# Nanobody substitutions at the HypA interface

The target was hydrogenase maturation factor HypA from an unclassified Bacteroidota organism.

Target sequence: MHELSIVTNILDTIEENAISHNATIVHEIELEVGELAGVEFDALEFAMEHAPKSELLKNVKFNILKVKPIAKCQICQFEFETSEYASDCPKCKSFKTEIIKGNELKIKSFKMD

Starting nanobody, numbered sequentially: QVQLQESGGGLVQAGDSLRLSCTTSGSISSFYVMGWFRQAPGEEREFGASINRGGKTLYADSVKGRFTISRDNAKNTVYLQMNSLKAEDTAVYYCAASDDPFLLIGKDFDYWGQGTQVTVSS

Predicted complex (target, then binder):
Amino acid sequence: MHELSIVTNILDTIEENAISHNATIVHEIELEVGELAGVEFDALEFAMEHAPKSELLKNVKFNILKVKPIAKCQICQFEFETSEYASDCPKCKSFKTEIIKGNELKIKSFKMD
Amino acid sequence: QVQLQESGGGLVQAGDSLRLSCTTSGSISSFYVMGWFRQAPGEEREFGASINRGGKTLYADSVKGRFTISRDNAKNTVYLQMNSLKAEDTAVYYCAASDDPFLLIGKDFDYWGQGTQVTVSS
């Protein structure tokens, strides 16, 4: 399952950071998840609940901030909200557009003691 | 000056296997994550696979089960073993590395190779 692999990567990353800071528990993890990141949110939430967790992470809570996709026209520089890759520019009709936001998944913050 | 150099690309037939290599100019263990991206003609660059310092891997759905990413710290090299290749795998393959442990998915990696062409004929 792709989302389970994502969650295990997140937990591994947080644990490495938390251990290096001598933390004893991680309380919360905040994620920014782009709507074009190729991630199913319900599956991600399921994986977050069921992924194997160490003692450091056993009671962790996840918060997901969904990020709307923004494209930029490479011809006229107009920025616009989109729901898909390969969107045409609504202003100049050019095919030459590129996603500049909303295609990423990152750890925004986490809270530990 | 971080430098990444891909090798191992070429022309193969559908169903064939191919192994890509990415060698770094410095210690591979200095990066939090390394990965492979690909770009077909007329497409945006897309994620293929990644591996972190702890050995955890992540794969795009389109390549999962067929591609395997691995690393050899002693050789400062990351590999992409590509099996059961399809015409749709035709692309320029880029090696990338990141000093940002918190970017899991996205194109904003810190260092990039020049790319190696993989062409799969049917």
């Amino acid at each position: 399952m792709h989302e389970l692999s994502i969650v295990t990567n997140i937990l591994d990353t947080i644990e490495e950071n938390a251990i290096s800071h001598n933390a004893t528990i991680v309380h919360e993890i905040e994620l920014e998840v782009g709507e074009l990141a190729g991630v199913e949110f319900d599956a991600l939430e399921f994986a977050m609940e069921h992924a194997p967790k160490s003692e450091l992470l056993k009671n962790v809570k996840f918060n997901i901030l969904k990020v709307k996709p923004i494209a930029k026209c490479q011809i006229c520089q107009f920025e616009f909200e989109t729901s898909e890759y390969a969107s045409d520019c609504p202003k100049c009709k050019s095919f030459k557009t590129e996603i500049i936001k909303g295609n990423e998944l990152k750890i925004k913050s986490f809270k530990m003691d | 000056q971080v430098q990444l150099q891909e090798s191992g690309g070429g022309l193969v037939q559908a169903g064939d296997s191919l192994r890509l290599s990415c060698t770094t100019s410095g210690s591979i263990s200095s990066f939090y994550v390394m990965g492979w991206f690909r770009q077909a003609p007329g497409e945006e660059r897309e994620f293929g696979a990644s591996i972190n310092r702890g050995g955890k891997t992540l794969y795009a759905d389109s390549v999962k089960g067929r591609f395997t990413i691995s690393r050899d710290n002693a050789k400062n090299t990351v590999y992409l073993q590509m099996n059961s290749l399809k015409a749709e795998d035709t692309a320029v393959y880029y090696c990338a590395a990141s000093d940002d442990p918190f970017l899991l998915i996205g194109k904003d990696f810190d260092y990039w190779g020049q790319g190696t062409q993989v062409t799969v004929s049917s």

Every structure and binding outcome here came from computation, and none was measured.

## CDR3 and the target's strand

The first candidate carried p.Pro101Thr + p.Leu104Phe in CDR3. Binder Pro101 had only grazed target Thr13, while binder Leu104 lay against target Asn9, Leu105 and Ile107 and made a backbone hydrogen bond with Leu105. The pair was predicted to impair binding severely. No reliable complex emerged. The ring may have fitted poorly, or the loop may have needed its proline, and the two effects could not be separated.

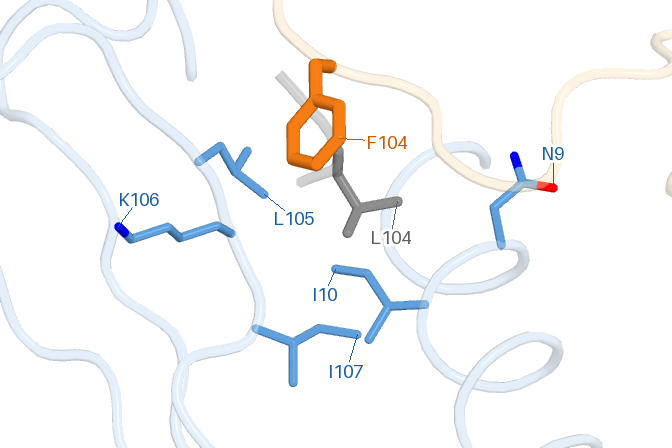
The p.Leu104Phe substitution near target Asn9, Leu105 and Ile107, with the old side chain gray, the new one orange and target residues blue. In every panel, a dashed line is a polar contact in that particular model; some don't hold up in repeat predictions, and the text doesn't count them.

Next, p.Leu104Ile alone replaced that same leucine between the target's helix and strand. It was predicted to improve binding greatly, and this candidate became the parent sequence. The isoleucine kept the strand contacts and backbone bond but rested on target Ile10 instead of Asn9. Elsewhere, binder Leu103 and Asp108 came near target Glu104, and framework Glu44 left target Glu98 and Ile99, ending one close approach of like charges as another appeared. Isoleucine probably gained from a more hydrophobic partner and from its β-branched shape, which suits an extended backbone.

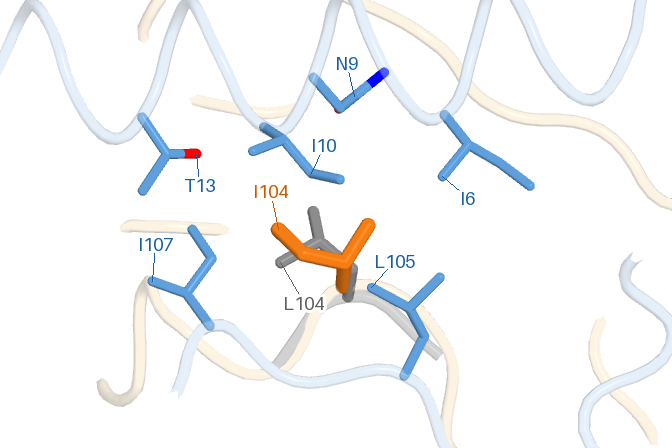
The p.Leu104Ile substitution among target Asn9, Ile10, Leu105 and Ile107.

In p.Ile104Phe + p.Gly106Ala, that isoleucine was exchanged along with binder Gly106, which had brushed target Glu104. The prediction was for greatly impaired binding, so the parent sequence stood. Again no dependable pose was found. Either the ring or the loss of glycine's backbone freedom could have upset the loop.

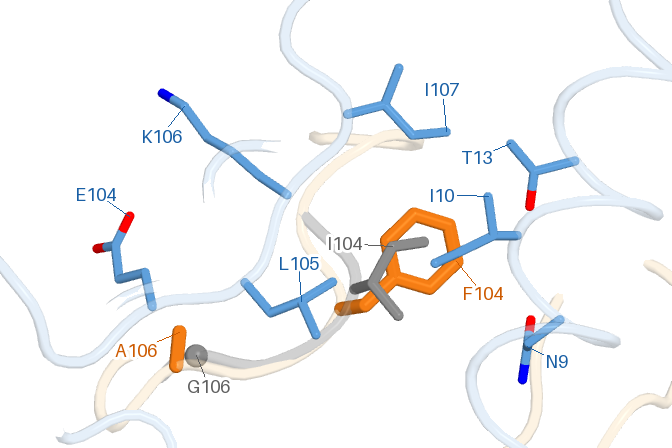
The p.Ile104Phe + p.Gly106Ala substitutions beside target Ile10, Glu104, Leu105 and Ile107.

Binder Leu103, which lay across target Glu104 and Lys106, was changed by p.Leu103Ile. This was predicted to impair binding and was not kept. The isoleucine held on to Lys106 but lost Glu104. Branching closer to the backbone seemed to cost it the reach to cover both side chains, so a swap that helped one position did not transfer to its neighbour.

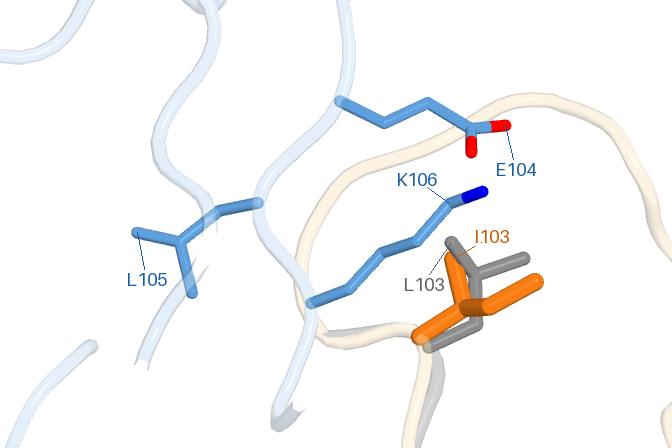
The p.Leu103Ile substitution facing target Glu104, Leu105 and Lys106.

## Charged and aromatic positions across the loops

The candidate p.Arg53His + p.Phe102Glu altered CDR2 and CDR3 together. Binder Arg53 had formed a salt bridge with target Glu16. Binder Phe102 had nestled against target Thr13, Ile107 and Phe110, with a backbone hydrogen bond to Ile107. A large impairment of binding was predicted, and the candidate was dropped. It could not be placed with confidence. Histidine is short and mostly neutral, and glutamate would bring charge to a largely hydrophobic patch, so either substitution could have been responsible.

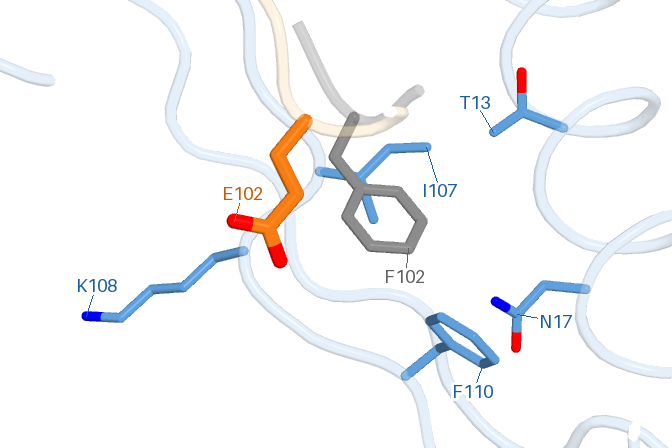
The p.Phe102Glu substitution laid onto the parent's pose, near target Thr13, Ile107 and Phe110.

Binder Asp108 sat close to the similarly charged target Glu104, and p.Asp108Lys reversed its charge. The reversal was predicted to impair binding sharply and was discarded. There was no trustworthy complex to inspect, and simple electrostatics would have suggested the opposite result. The aspartate may have mattered more for the shape of CDR3 than for its approach to the target.

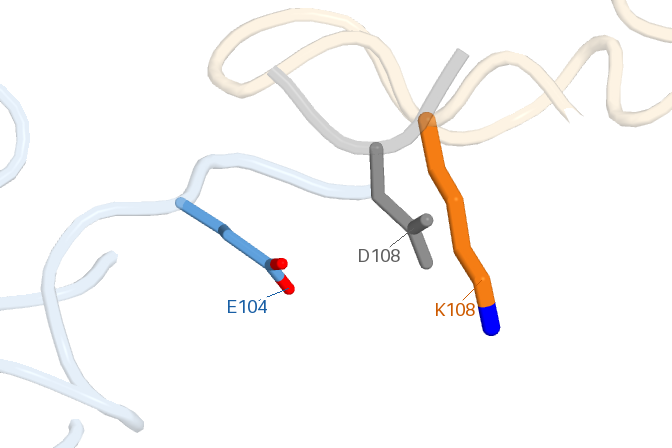
The p.Asp108Lys substitution beside target Glu104.

With p.Tyr32Arg + p.Lys107Gln, the changes fell on binder Tyr32 in CDR1, which skimmed target Glu16, and binder Lys107, by now only loosely touching target Glu104. Together they were predicted to impair binding, leaving the parent sequence in place. Both new residues remained peripheral, and the arginine made no salt bridge. Binder Ile105 picked up target Met1, while binder Thr57 lost its backbone hydrogen bond to target Asn9. That loss may have contributed, though it could not be traced to either substitution.

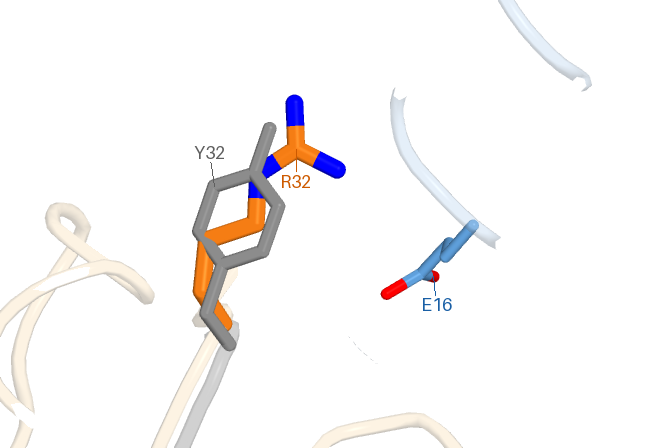
The p.Tyr32Arg substitution near target Glu16.

## CDR2 and the target's helix

Another candidate combined p.Gly54Leu + p.Tyr59Phe. Binder Gly54 had made only passing contact with target Asp12, as had binder Tyr59 with target His2. Binding was predicted to be strongly impaired, and neither substitution was retained. The leucine settled against Asp12, and the phenylalanine just reached target Met1. Binder Asn52 switched its hydrogen bond from target Asp12 to Asn9, and binder Thr57 lost its backbone bond to Asn9. A hydrocarbon beside a carboxylate may have disturbed this polar network, although the missing tyrosine hydroxyl could also have mattered.

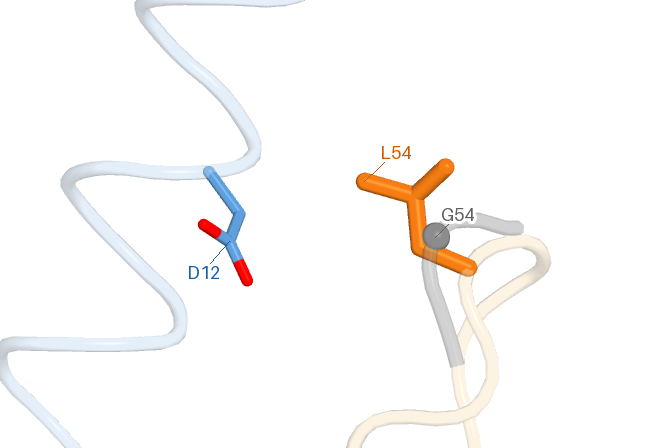
The p.Gly54Leu substitution beside target Asp12.

The substitution p.Leu58Thr shortened a binder side chain that rested on target Ser5, Ile6 and Asn9. On its own it was predicted to impair binding greatly, and it was set aside. No convincing pose remained. The smaller, more polar threonine probably could not cover the start of the helix as leucine had.

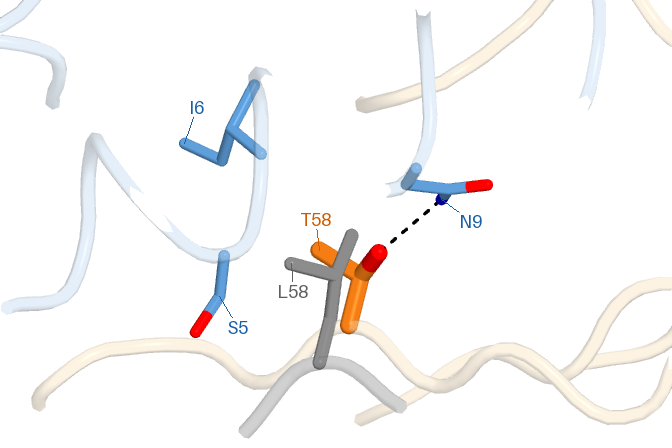
The p.Leu58Thr substitution opposite target Ser5, Ile6 and Asn9.

## The margins of the interface

Binder Gly106, with its light contact to target Glu104, was changed alone in p.Gly106Ile. The predicted effect was a severe impairment of binding, so glycine stayed. As with the earlier candidate carrying alanine here, the complex could not be modelled reliably. Both results fitted a loop that needed glycine's flexibility or had little room for a side chain, though only this one isolated the position.

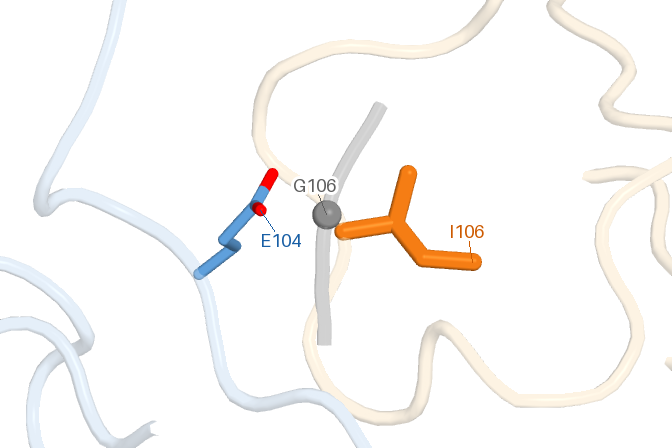
The p.Gly106Ile substitution near target Glu104.

The pair p.Gly54Arg + p.Phe109Tyr involved the binder glycine at the edge of target Asp12 and a CDR3 phenylalanine with no persistent target contact. It was predicted to improve binding, and both substitutions entered the parent sequence. Binder Arg54 lay along target Asp12 and Glu16 and formed a salt bridge with Asp12, while binder Tyr109 stayed clear of the target. A positive charge plausibly suited this acidic face where leucine had offered nothing complementary, but an indirect contribution from the tyrosine could not be excluded.

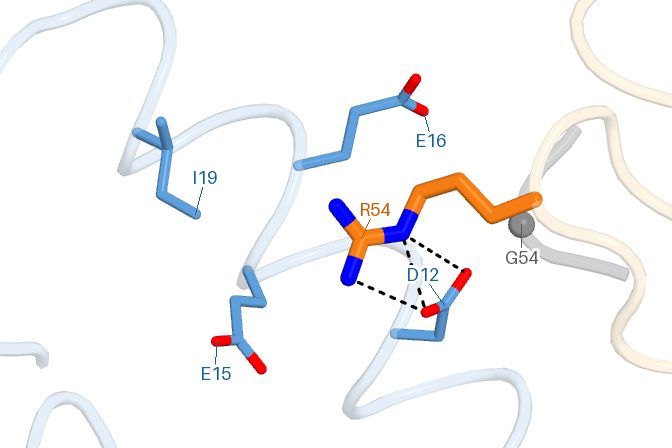
The p.Gly54Arg substitution beside target Asp12, Glu15 and Glu16.

In this parent sequence binder Asp108 was only just in contact with target Glu104, and p.Asp108Phe put an aromatic ring in its place. The candidate was predicted to impair binding heavily and went no further. The ring did rest on target Ile100 and Glu104, so the added contact did not explain the result. Since lysine had also fared badly, a structural role for the aspartate seemed more likely.

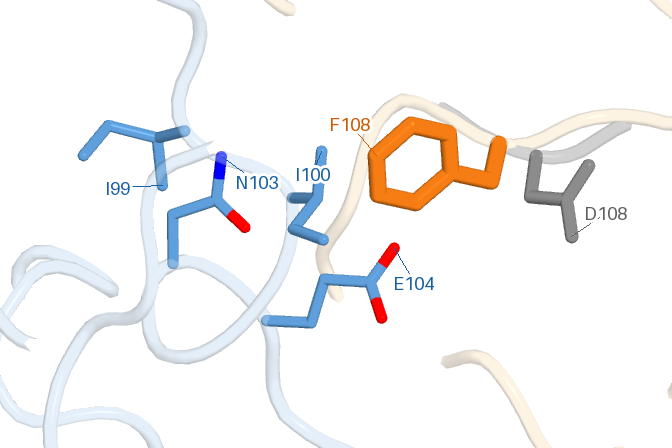
The p.Asp108Phe substitution near target Ile100 and Glu104.

The CDR1 substitution p.Val33Leu enlarged a binder residue that had no lasting contact with the target. Impaired binding was predicted, and valine was kept. Leucine did not engage the target either, but CDR3 contacts shifted. Binder Asp100 gained a salt bridge to target Lys106 and binder Ile104 reached target Asn9, while binder Leu103 lost target Glu104. The extra bulk may have nudged the loop from within the nanobody.

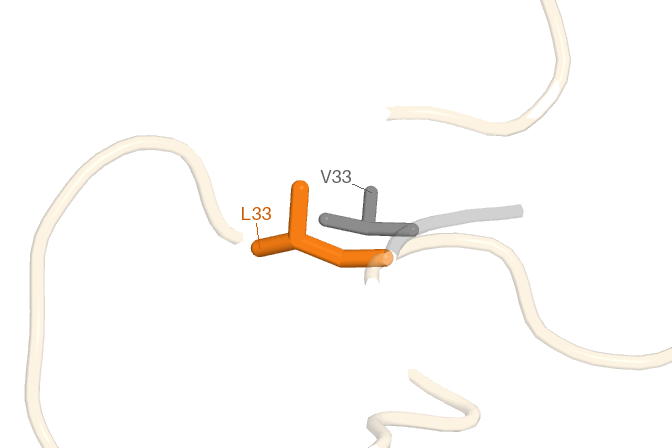
The p.Val33Leu substitution, with no target residue close enough to be drawn.

## Where the helix and strand meet

The candidate p.Phe102His + p.Ile104Phe changed binder Phe102, seated on target Thr13, Ile107 and Phe110, and binder Ile104, seated on target Ile10, Leu105 and Ile107. It was predicted to impair binding greatly and was not adopted. Both backbone bonds survived, and the new phenylalanine added target Asn9 and Thr13, but the histidine touched only Ile107. Binder Leu103 lost target Glu104 and Lys106, binder Lys56 lost target Thr8, and framework Glu44 returned to target Glu98 and Ile99. The larger residue at 104 may have displaced the binder, or the polar histidine may have covered its patch poorly.

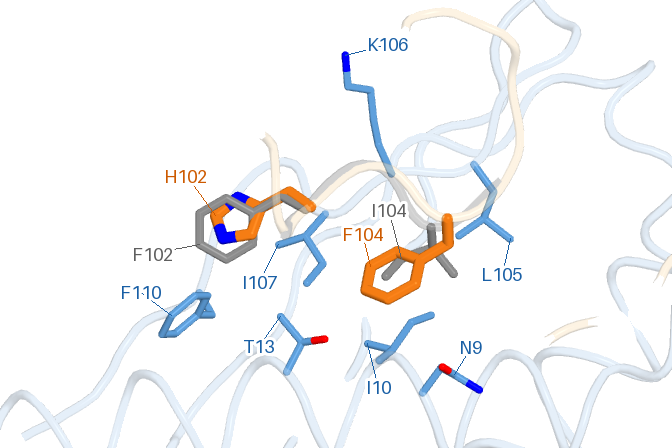
The p.Phe102His + p.Ile104Phe substitutions among target Ile10, Thr13, Leu105, Ile107 and Phe110.

In p.Asn52Phe + p.Ile105Thr, binder Asn52 had been hydrogen-bonded to target Asp12. Binder Ile105 had pressed against target Ile6 and Leu105, also bonding to the Leu105 backbone. The combination was predicted to impair binding substantially, and the parent sequence was unchanged. No reliable arrangement was found. One substitution removed a polar partner and the other reduced a hydrophobic surface, and either might have been enough.

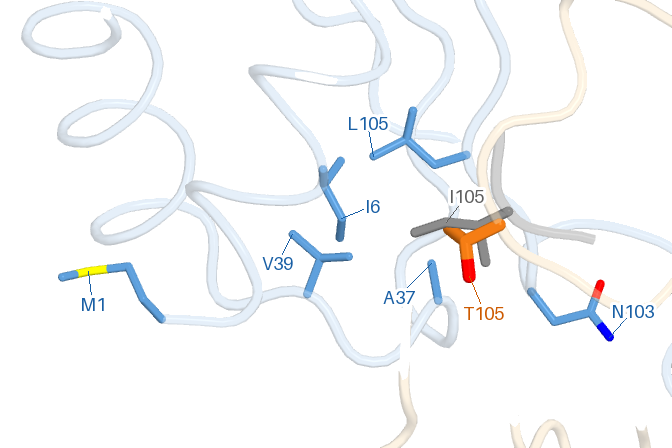
The p.Ile105Thr substitution near target Ile6, Val39 and Leu105.

The same asparagine, with its bond to target Asp12, was then replaced alone by p.Asn52Arg. This candidate was predicted to improve binding and became the parent sequence. The arginine lay along target Asn9 and hydrogen-bonded to Thr13, while binder Arg54 gained a salt bridge to target Glu15. Arg52 made no salt bridge itself, so the benefit probably came from its reach along the helix and the adjustment of its neighbour.

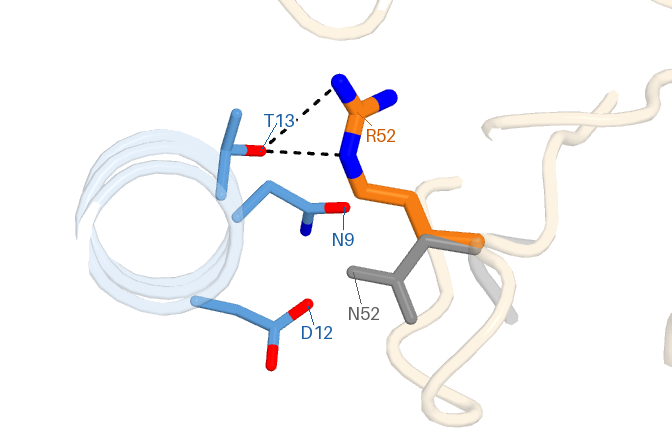
The p.Asn52Arg substitution beside target Asn9, Asp12 and Thr13.

The candidate p.Arg52Thr + p.Ile104Lys exchanged that arginine, on target Asn9 and Thr13, and the binder isoleucine on target Ile10, Leu105 and Ile107. It was predicted to impair binding profoundly and was left behind. The complex could not be positioned with any certainty. Threonine probably lacked the reach, and lysine would have put a charge among hydrophobic side chains, but their separate costs were unknown.

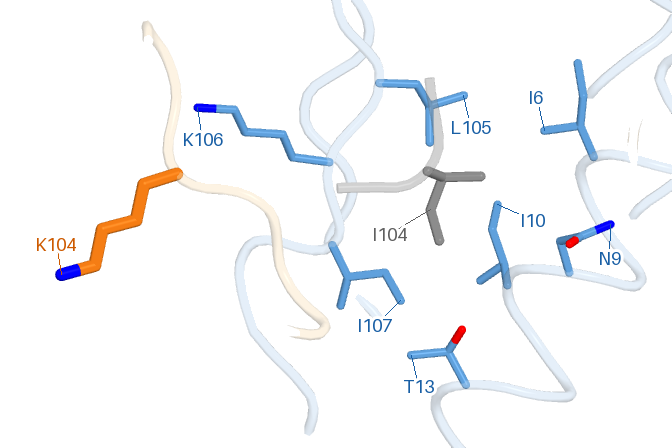
The p.Ile104Lys substitution laid onto the parent's pose, among target Ile10, Leu105 and Ile107.

## The whole interface

The best design carried p.Asn52Arg + p.Gly54Arg + p.Leu104Ile + p.Phe109Tyr. Its interface was modelled with confidence, and it was predicted to bind far better than the starting nanobody.

Final sequence: QVQLQESGGGLVQAGDSLRLSCTTSGSISSFYVMGWFRQAPGEEREFGASIRRRGKTLYADSVKGRFTISRDNAKNTVYLQMNSLKAEDTAVYYCAASDDPFLIIGKDYDYWGQGTQVTVSS

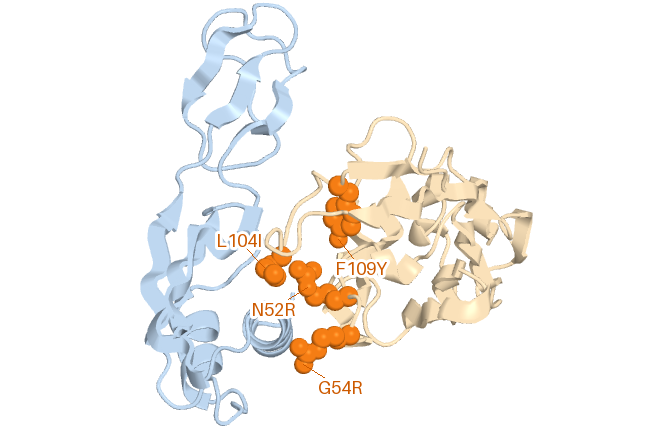
The final complex, with the target pale blue, the binder pale orange and side chains differing from the start shown as orange spheres.

The predictions favored a hydrophobic CDR3 bonded backbone to backbone with target Leu105 and Ile107. Binder Phe102 covered target Thr13 and Phe110, Leu103 spanned target Glu104 and Lys106, Ile104 reached target Ile10, and Ile105 met target Ile6. Isoleucine at 104 gave the largest predicted gain from any candidate.

On the helix, the predictions favored leucine at binder position 58 against target Ser5 and Ile6, and long, basic CDR2 side chains further along. Binder Arg52 lay on target Asn9 and Thr13, while Arg53 and Arg54 paired with the acidic patch of target Asp12, Glu15 and Glu16. Binder Lys56 and the backbone of Thr57 completed that contact.

The predictions argued against replacing binder Gly106 or Asp108, or enlarging Val33, however little these touched the target. They also disfavored phenylalanine or lysine at 104 and polar residues at 102 or 105, although those appeared only alongside other substitutions.